An arginine on a β-strand, flanked by a glycine and two acidic residues, is the most distinctive feature of this site on bacterial pyridoxine/pyridoxamine 5'-phosphate oxidase. Nearby helices add a mixture of nonpolar and charged side chains. The binder is a 125-residue nanobody. All structures and outcomes here are model predictions, and none has been checked by experiment.

Target sequence: MSDRTPADRLAAERTDYGTGSLADEAANDPLALFDAWMAEAFERRESHGDLAEPTAVVLSTIAVGTNGGAADGADGGGDRAIRPRSRTVLLKGRDERGFVLYTNLDSDKGREVDANPSASLLLPWYPLQRQVRIEGLVEPVDPAKADAYFASRPRGSQISAWASRQSRPVDSRAALEAQYTAAQERFEGADVPRPPFWGGLRLVPDRIEFWQGRQNRLHDRIVVTRVGVDEQHDAAWEQHRLQP

Starting nanobody: QVQLVESGGGLVQTGGSLRLSCAASGRTDSTYATGWFRQAPGKEREFVSSIRRSSGGTFYANSVKGRFTISRDNAKNTVYLQMNSLKAEDTAVYYCAAIDTLFGFPFQIDAYEYWGQGTQVTVSS

Modelled complex:
């Protein structure tokens, strides 16, 4: 009985989720709850070091077939199909409307949200046995705010934004470094302006799920769904507990 | 371009109350949030509370939750911190600060661009 095979041990593996809980009304102010959970993720990094990137988020987008990539045909197979795409990005903050990131708008993610603004964010705070899922529509951030944020970045990062054609192939590491050097020379002695293809994207949420691991797989799942706006033009939310 | 001036600090006994004010001037319509931070002698400046300009949404450090209340008067461009049930560990210089850019979160000191000069709060036994 105690001499289980390695496969049996893997099948029996479980994590004891004994830390944290969500009350039935925990997400009365879901953006405030998000801020509180983000603060706890940063505190976890400070105290344990096992949550290295609290702002790392999986951005999922919708790809639709491209006019240039698919032949006109009756077969709507792979190239014409709607498909999900995902990648890790860094969440840069939030305002009262939603969750903000800055990116190359000509990248795969930028073109995908331009074509179909439906997207989701997933924050996998594994060391805290937490997850946040955010769904909604992406909109551009005001250009003036994008300019201010770009100007605050280190000069090297500003140059990289001009040098890289994100998501496009390049022949070698050396070729990429040459592109960086050329961008450095282009702006030598001057401030680096924000590239027109670099900007901010805001996901305006219509559904947020807070997930907290608990013992016996009775995990807390609290979902809020946008039902309108309040008198201050802020989102109004309906809250539900979901079964695990 | 935003100037912040704190007032209302002073000496108070344990269990007492104080109300701090943060008067803002200049380009106050560009800020997203106003926050309070505090620095005890020999310690780093720490987050206390914040309030968002448009929604009025509030956030509190765990150490002050339930005892402190942040509020605003937009007509006066003033943010208040009502501090009740004060403890000796609340003794510090209290700073008002404001966020203008969409970078960081309201509990992060590095997100705040504009700072007041501070007001002393001393809690004695």
């Amino acid at each position: 009985m105690s001499d289980r095979t390695p496969a049996d041990r893997l099948a029996a593996e479980r994590t004891d989720y004994g830390t944290g809980s969500l009350a039935d009304e925990a997400a009365n102010d879901p953006l405030a709850l998000f801020d509180a959970w983000m603060a706890e993720a940063f505190e976890r990094r400070e105290s344990h070091g096992d949550l290295a990137e609290p702002t790392a988020v999986v951005l999922s987008t919708i790809a639709v077939g491209t006019n240039g990539g698919a032949a006109d045909g009756a077969d709507g197979g792979g190239d014409r199909a709607i498909r999900p795409r995902s990648r890790t990005v860094l969440l840069k903050g939030r305002d009262e409307r939603g969750f903000v990131l800055y990116t190359n708008l000509d990248s795969d993610k930028g073109r995908e949200v331009d074509a179909n603004p439906s997207a989701s964010l997933l924050l996998p705070w594994y060391p805290l046995q937490r997850q946040v899922r955010i769904e909604g529509l992406v909109e551009p951030v005001d250009p003036a705010k994008a300019d201010a944020y770009f100007a605050s970045r280190p000069r090297g990062s500003q140059i990289s934004a001009w040098a890289s054609r994100q998501s496009r192939p390049v022949d070698s590491r050396a070729a990429l470094e040459a592109q960086y050097t050329a961008a450095q020379e282009r702006f030598e002695g001057a401030d680096v302006p924000r590239p027109p293809f670099w900007g901010g994207l805001r996901l305006v949420p219509d559904r947020i799920e807070f997930w907290q691991g608990r013992q016996n797989r009775l995990h807390d799942r609290i979902v809020v769904t946008r039902v309108g706006v309040d008198e201050q033009h802020d989102a109004a939310w309906e809250q539900h507990r979901l079964q695990p | 371009q935003v100037q912040l001036v704190e007032s209302g600090g002073g000496l108070v006994q344990t269990g007492g109350s104080l109300r701090l004010s943060c008067a803002a001037s200049g380009r106050t319509d560009s800020t997203y949030a106003t926050g309070w931070f505090r620095q005890a002698p020999g310690k780093e400046r720490e987050f206390v509370s914040s309030i968002r300009r448009s929604s009025g949404g509030t956030f509190y450090a765990n150490s002050v939750k339930g005892r402190f209340t942040i509020s605003r008067d937009n007509a006066k461009n003033t943010v208040y911190l009502q501090m009740n049930s004060l403890k000796a560990e609340d003794t510090a210089v209290y700073y008002c600060a404001a966020i203008d850019t969409l970078f960081g979160f309201p509990f992060q000191i590095d997100a705040y661009e504009y700072w007041g000069q501070g007001t002393q709060v001393t809690v004695s036994s």

Numbering runs sequentially along each chain and follows no antibody scheme. Every change is made in the nanobody, and each mutant is built on and compared with the incumbent, the best design so far.

## Mutant 1: R52Q+F59R

Two CDR2 changes remove a positive charge at 52 and put one in place of the ring at 59. The starting design cannot be placed reliably on the target, so the old residues have no assignable contacts. The predicted effect is negative. The mutant's placement is also uncertain, leaving no structural explanation.

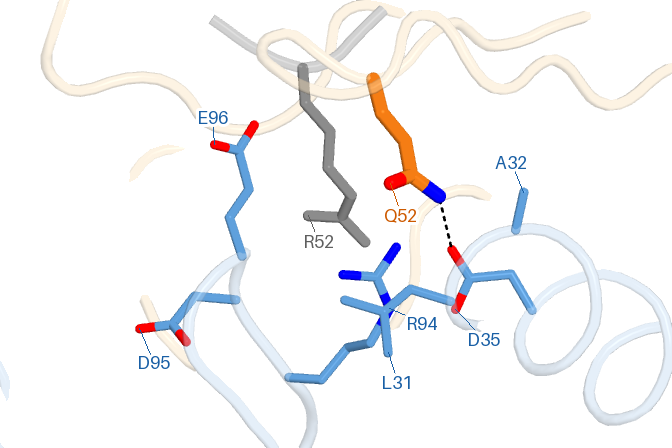
R52Q near target D35, R94 and E96, with the old side chain gray, the new one orange and target residues blue. Here and below, any dashes link polar atoms that lie close in one sampled model; the text follows the consensus of the predictions, so the two can differ.

## Mutant 2: F59Y+P106R

The ring at 59 gains a hydroxyl, and a rigid CDR3 proline becomes a long, charged arginine. Neither old residue has known partners. This mutant scores below the starting design, and without a dependable binding mode we cannot say why.

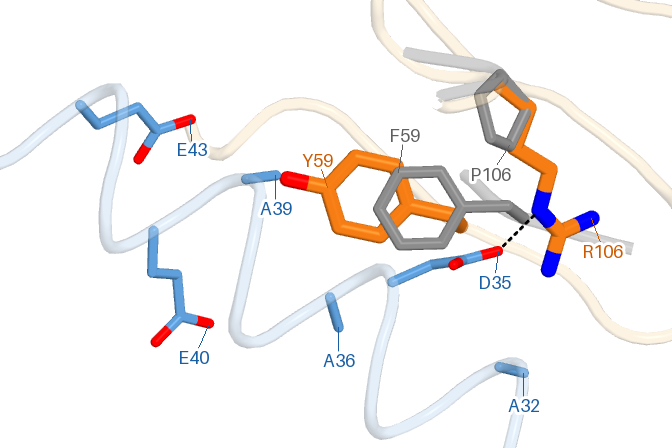
F59Y+P106R with target D35, A36, A39 and E43.

## Mutant 3: D100S+F107Y

Within the still unplaced CDR3, an acid becomes a small neutral residue and a phenylalanine gains a hydroxyl. The pair is predicted to be deleterious. The docking remains unresolved, and the two effects cannot be separated.

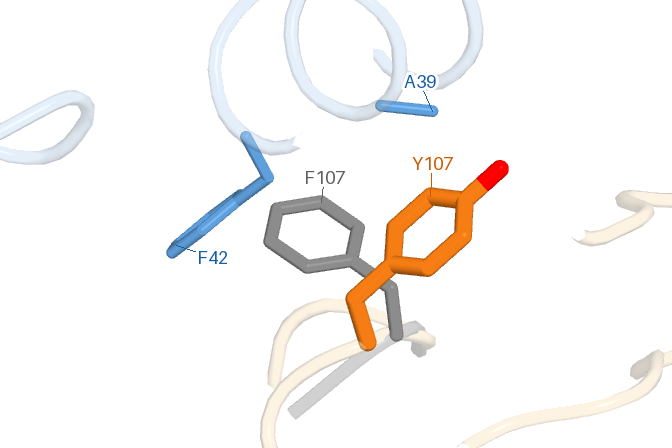
F107Y near target A39 and F42, with the old binder laid onto the new pose.

## Mutant 4: R52K+F103W

These changes preserve chemical class, keeping a cation at 52 and a larger aromatic at 103 in CDR3. The original contacts are again unknown. The combination is predicted to be harmful, and it yields no trustworthy interface to interpret.

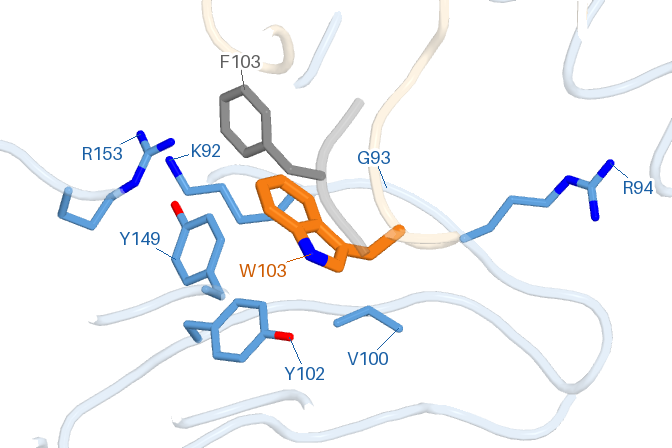
F103W among target K92, V100, Y102 and Y149.

## Mutant 5: S55Y+F107Y

Tyrosine replaces both a small CDR2 serine and F107, neither of which has established contacts. The result scores below the starting design, which remains the incumbent, and its orientation is unsettled. F107Y has now appeared in two losing pairs, but never alone, so it cannot be singled out.

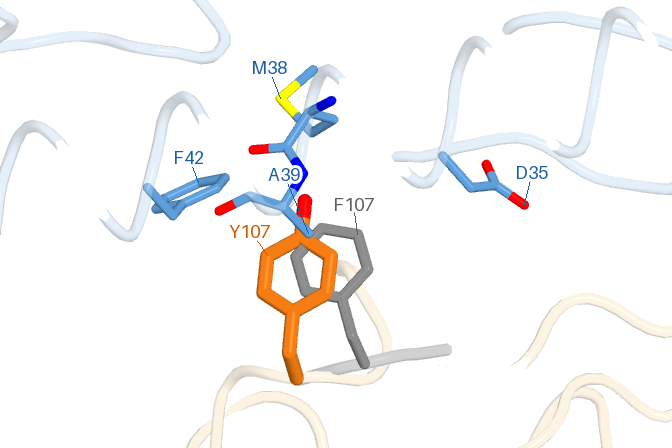
F107Y beside target D35, M38, A39 and F42.

## Mutant 6: S54N+L102A

A CDR2 serine becomes an amide, and a CDR3 leucine is trimmed to a methyl group, both at positions with no defined partners yet. The predicted effect is positive, and this mutant becomes the incumbent.

There is now a credible complex to read. Binder A102 rests against target D95 and V100, while N54 only grazes target E96, Q232 and D234. The smaller residue at 102 may let CDR3 settle closer to the strands, although the credit belongs to the pair.

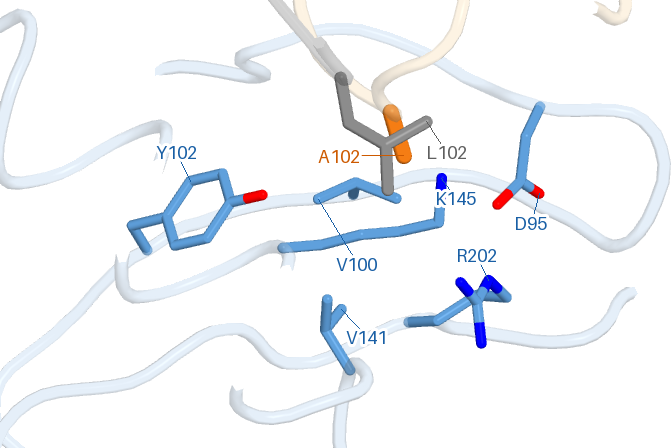
L102A near target D95, V100, Y102 and K145.

## Mutant 7: F105M

Binder F105, in CDR3, nestles against target F34, M38, L91 and G93. Methionine keeps the position hydrophobic but gives up the ring. The modelled interface deteriorates sharply, and the nanobody loses its well-defined placement. Hydrophobicity alone seems insufficient: a flexible chain probably cannot fill this space as a flat ring does.

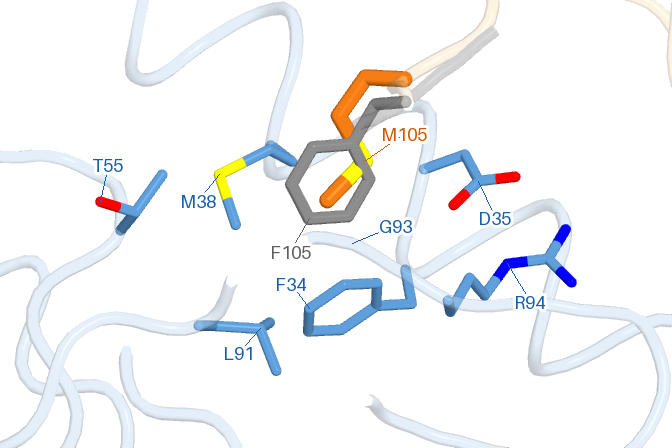
F105M with target F34, M38, L91 and G93.

## Mutant 8: F105Y

Tyrosine retains the ring that meets target F34, M38, L91 and G93, and adds a hydroxyl at its tip. It is predicted to be strongly deleterious, and no reliable complex emerges. The likely reason is that this largely nonpolar pocket offers the hydroxyl too little room or no hydrogen-bond partner.

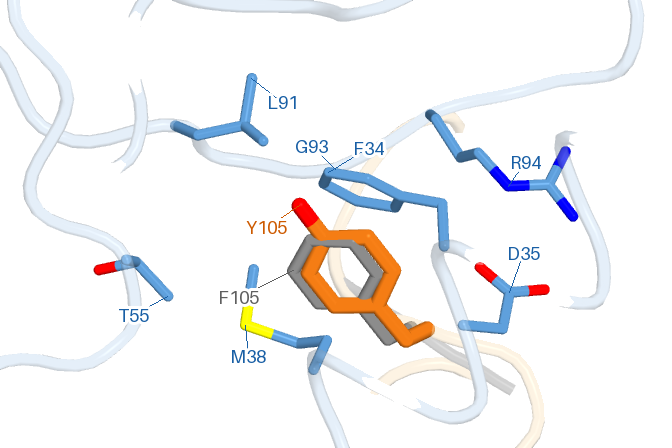
F105Y with target F34, M38, T55 and L91.

## Mutant 9: F105R

Arginine brings a charge to the position where F105 lies against target F34, M38, L91 and G93. This mutant scores far below the incumbent, with its binding mode in doubt. Burying a charge among nonpolar groups is generally costly, and here that would compound the loss of the ring.

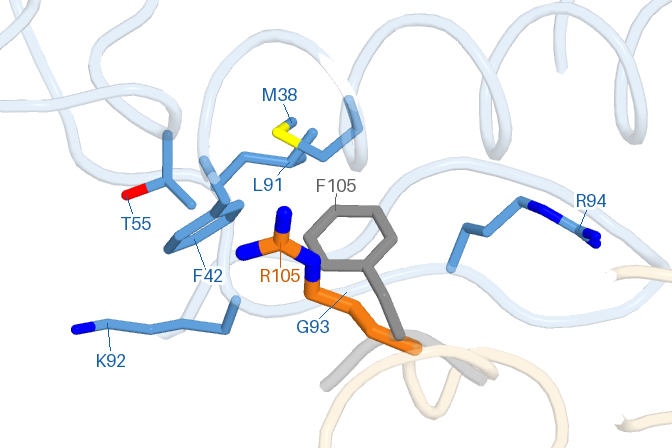
F105R near target M38, L91 and G93, with the variant laid onto the earlier design's pose.

## Mutant 10: R52Y+F59L

Binder R52 forms a salt bridge with target D29, but also lies close to the like charge of target R94. Binder F59 leans on D35 and A36 of a target helix. With tyrosine and leucine in their places, the modelled interface improves greatly, and both changes are carried forward.

Y52 hydrogen-bonds to target D35 and R94 and lies along R94 and E96. L59 touches target A36 and A39. Exchanging repulsion for packing and hydrogen bonds plausibly outweighs the lost salt bridge, though neither change is tested alone. Mutant 1 also removed the charge at 52, in another background and with another partner, so neutrality is no guarantee.

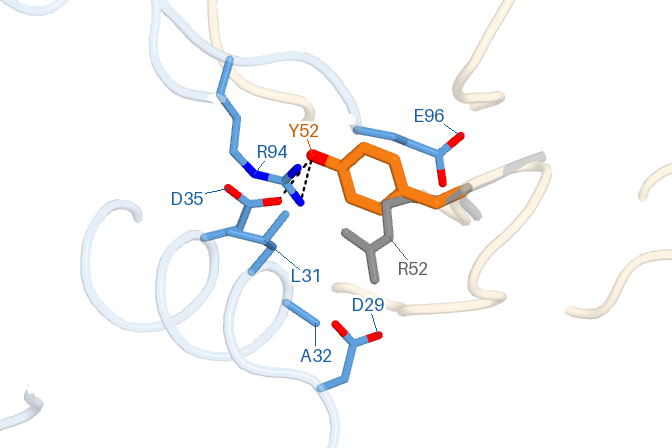
R52Y among target D29, D35, R94 and E96.

## Mutant 11: P106N

Binder P106 sits against target D35 but cannot donate a hydrogen bond. Asparagine is predicted to be highly beneficial, and the mutant takes over as incumbent.

N106 keeps that contact and adds a hydrogen bond to D35. The surrounding loop adjusts too: binder A102 gains a backbone hydrogen bond to target Y102 and contact with K145, while binder G104 gains a backbone-to-backbone bond with target R94. Binder Y32 loses its bond to the R94 backbone, and F105 loses touch with target F34. A compact donor beside the acid and a less constrained loop probably both help. Arginine, a much longer donor, did not help in mutant 2, though that was a paired change in an unplaced design.

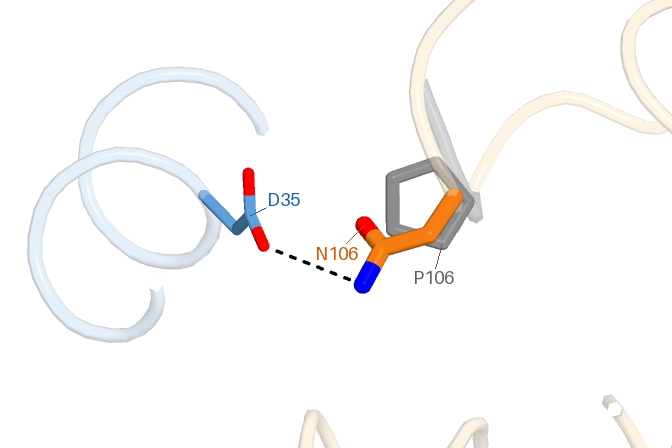
P106N beside target D35.

## Mutant 12: L59F+F103L

Binder L59, now touching target D35 and A36, reverts to phenylalanine, while F103, which lies against target Y149, becomes leucine. The predicted effect is strongly negative, so the incumbent stays.

F59 reaches target D35, A36 and A39, and L103 still meets Y149 while adding a backbone hydrogen bond to target K92. Elsewhere, binder Y32 regains its bond to R94 and Q108 touches target F42. However, framework residue N62 loses its hydrogen bond to target E43, and A102 loses both Y102 and K145. New contacts need not mean a better fit. Either change may have shifted the nanobody, and the contacts do not reveal which.

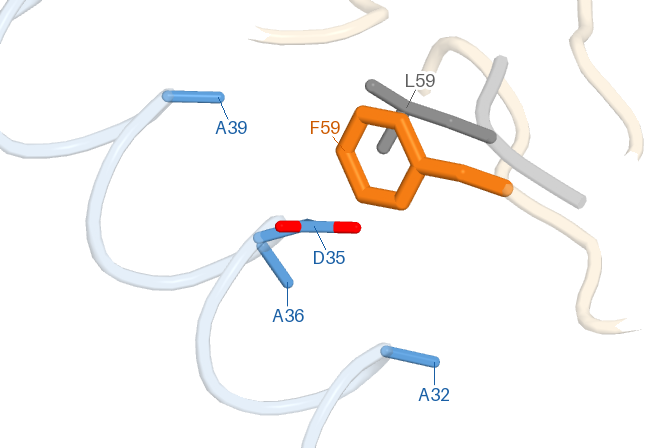
L59F against target D35, A36 and A39.

## Mutant 13: F105P

In the incumbent, F105 is surrounded by target M38, T55, L91, K92 and G93. Proline offers a small ring that constrains the backbone. It is predicted to be very harmful, and the complex becomes uncertain. Proline probably leaves the pocket underfilled and distorts the loop. Taken with methionine, tyrosine and arginine, this suggests a pocket closely matched to phenylalanine.

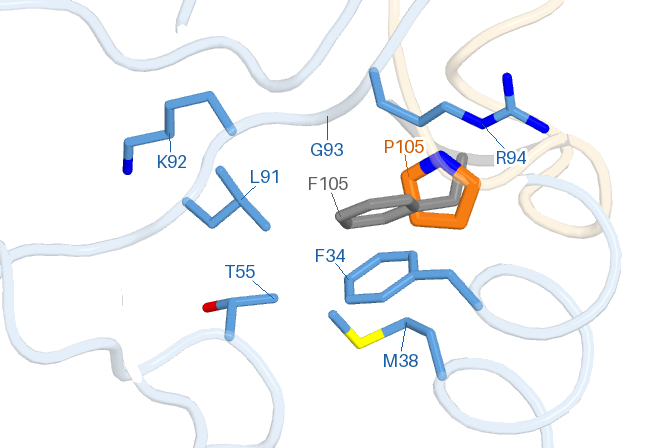
F105P near target M38, T55, L91 and G93, with the variant laid onto the earlier design's pose.

## Mutant 14: G104A

Binder G104 makes backbone-to-backbone hydrogen bonds with target K92 and R94. Alanine adds a single methyl group. The modelled interface deteriorates markedly.

A104 only brushes K92, G93 and R94, and both bonds are gone. Binder D100 loses its salt bridge with target K145, A102 its bond to target Y102, and Y32 its contact with target E96. New contacts, from binder S55 to E96 and from F103 to target D95 and V100, do not compensate. The methyl probably holds the loop off the strand or disfavors a conformation open to glycine.

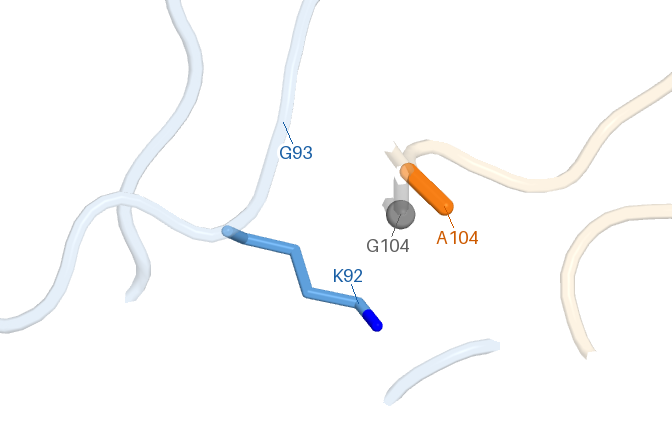
G104A beside target K92 and G93.

## The final design

The best design overall is mutant 11, which carries R52Y+S54N+F59L+L102A+P106N. It scores far above the start, and its interface is predicted with confidence.

Final nanobody: QVQLVESGGGLVQTGGSLRLSCAASGRTDSTYATGWFRQAPGKEREFVSSIYRNSGGTLYANSVKGRFTISRDNAKNTVYLQMNSLKAEDTAVYYCAAIDTAFGFNFQIDAYEYWGQGTQVTVSS

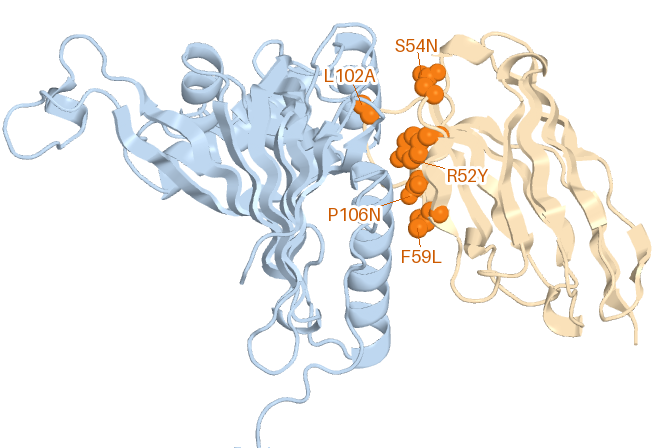
The whole final complex, with the target pale blue, the binder pale orange and side chains that differ from the start as orange spheres.

## What this target wants

The predictions favor a CDR3 that lies tight against the target strand. The clearest preferences, each tested by single changes, are glycine at 104 to pair with the K92 and R94 backbone, phenylalanine at 105 to fill the pocket by M38 and L91, and asparagine at 106 to hydrogen-bond with D35.

Paired changes support a small residue at binder position 102, tyrosine at 52 against target R94 and E96, asparagine at 54 bonding to E96, and leucine at 59 on the helix. The final model also places binder D100 in a salt bridge with target K145, F103 against Y149, and F107 against M38, A39 and F42. Binder Y32, S55 and N62 add contacts with the target's acidic residues.

The predictions argue against a side chain at 104, a flexible, polar, charged or undersized replacement at 105, and proline at 106. More tentatively, they discourage bulk at 102 and a positive charge facing target R94.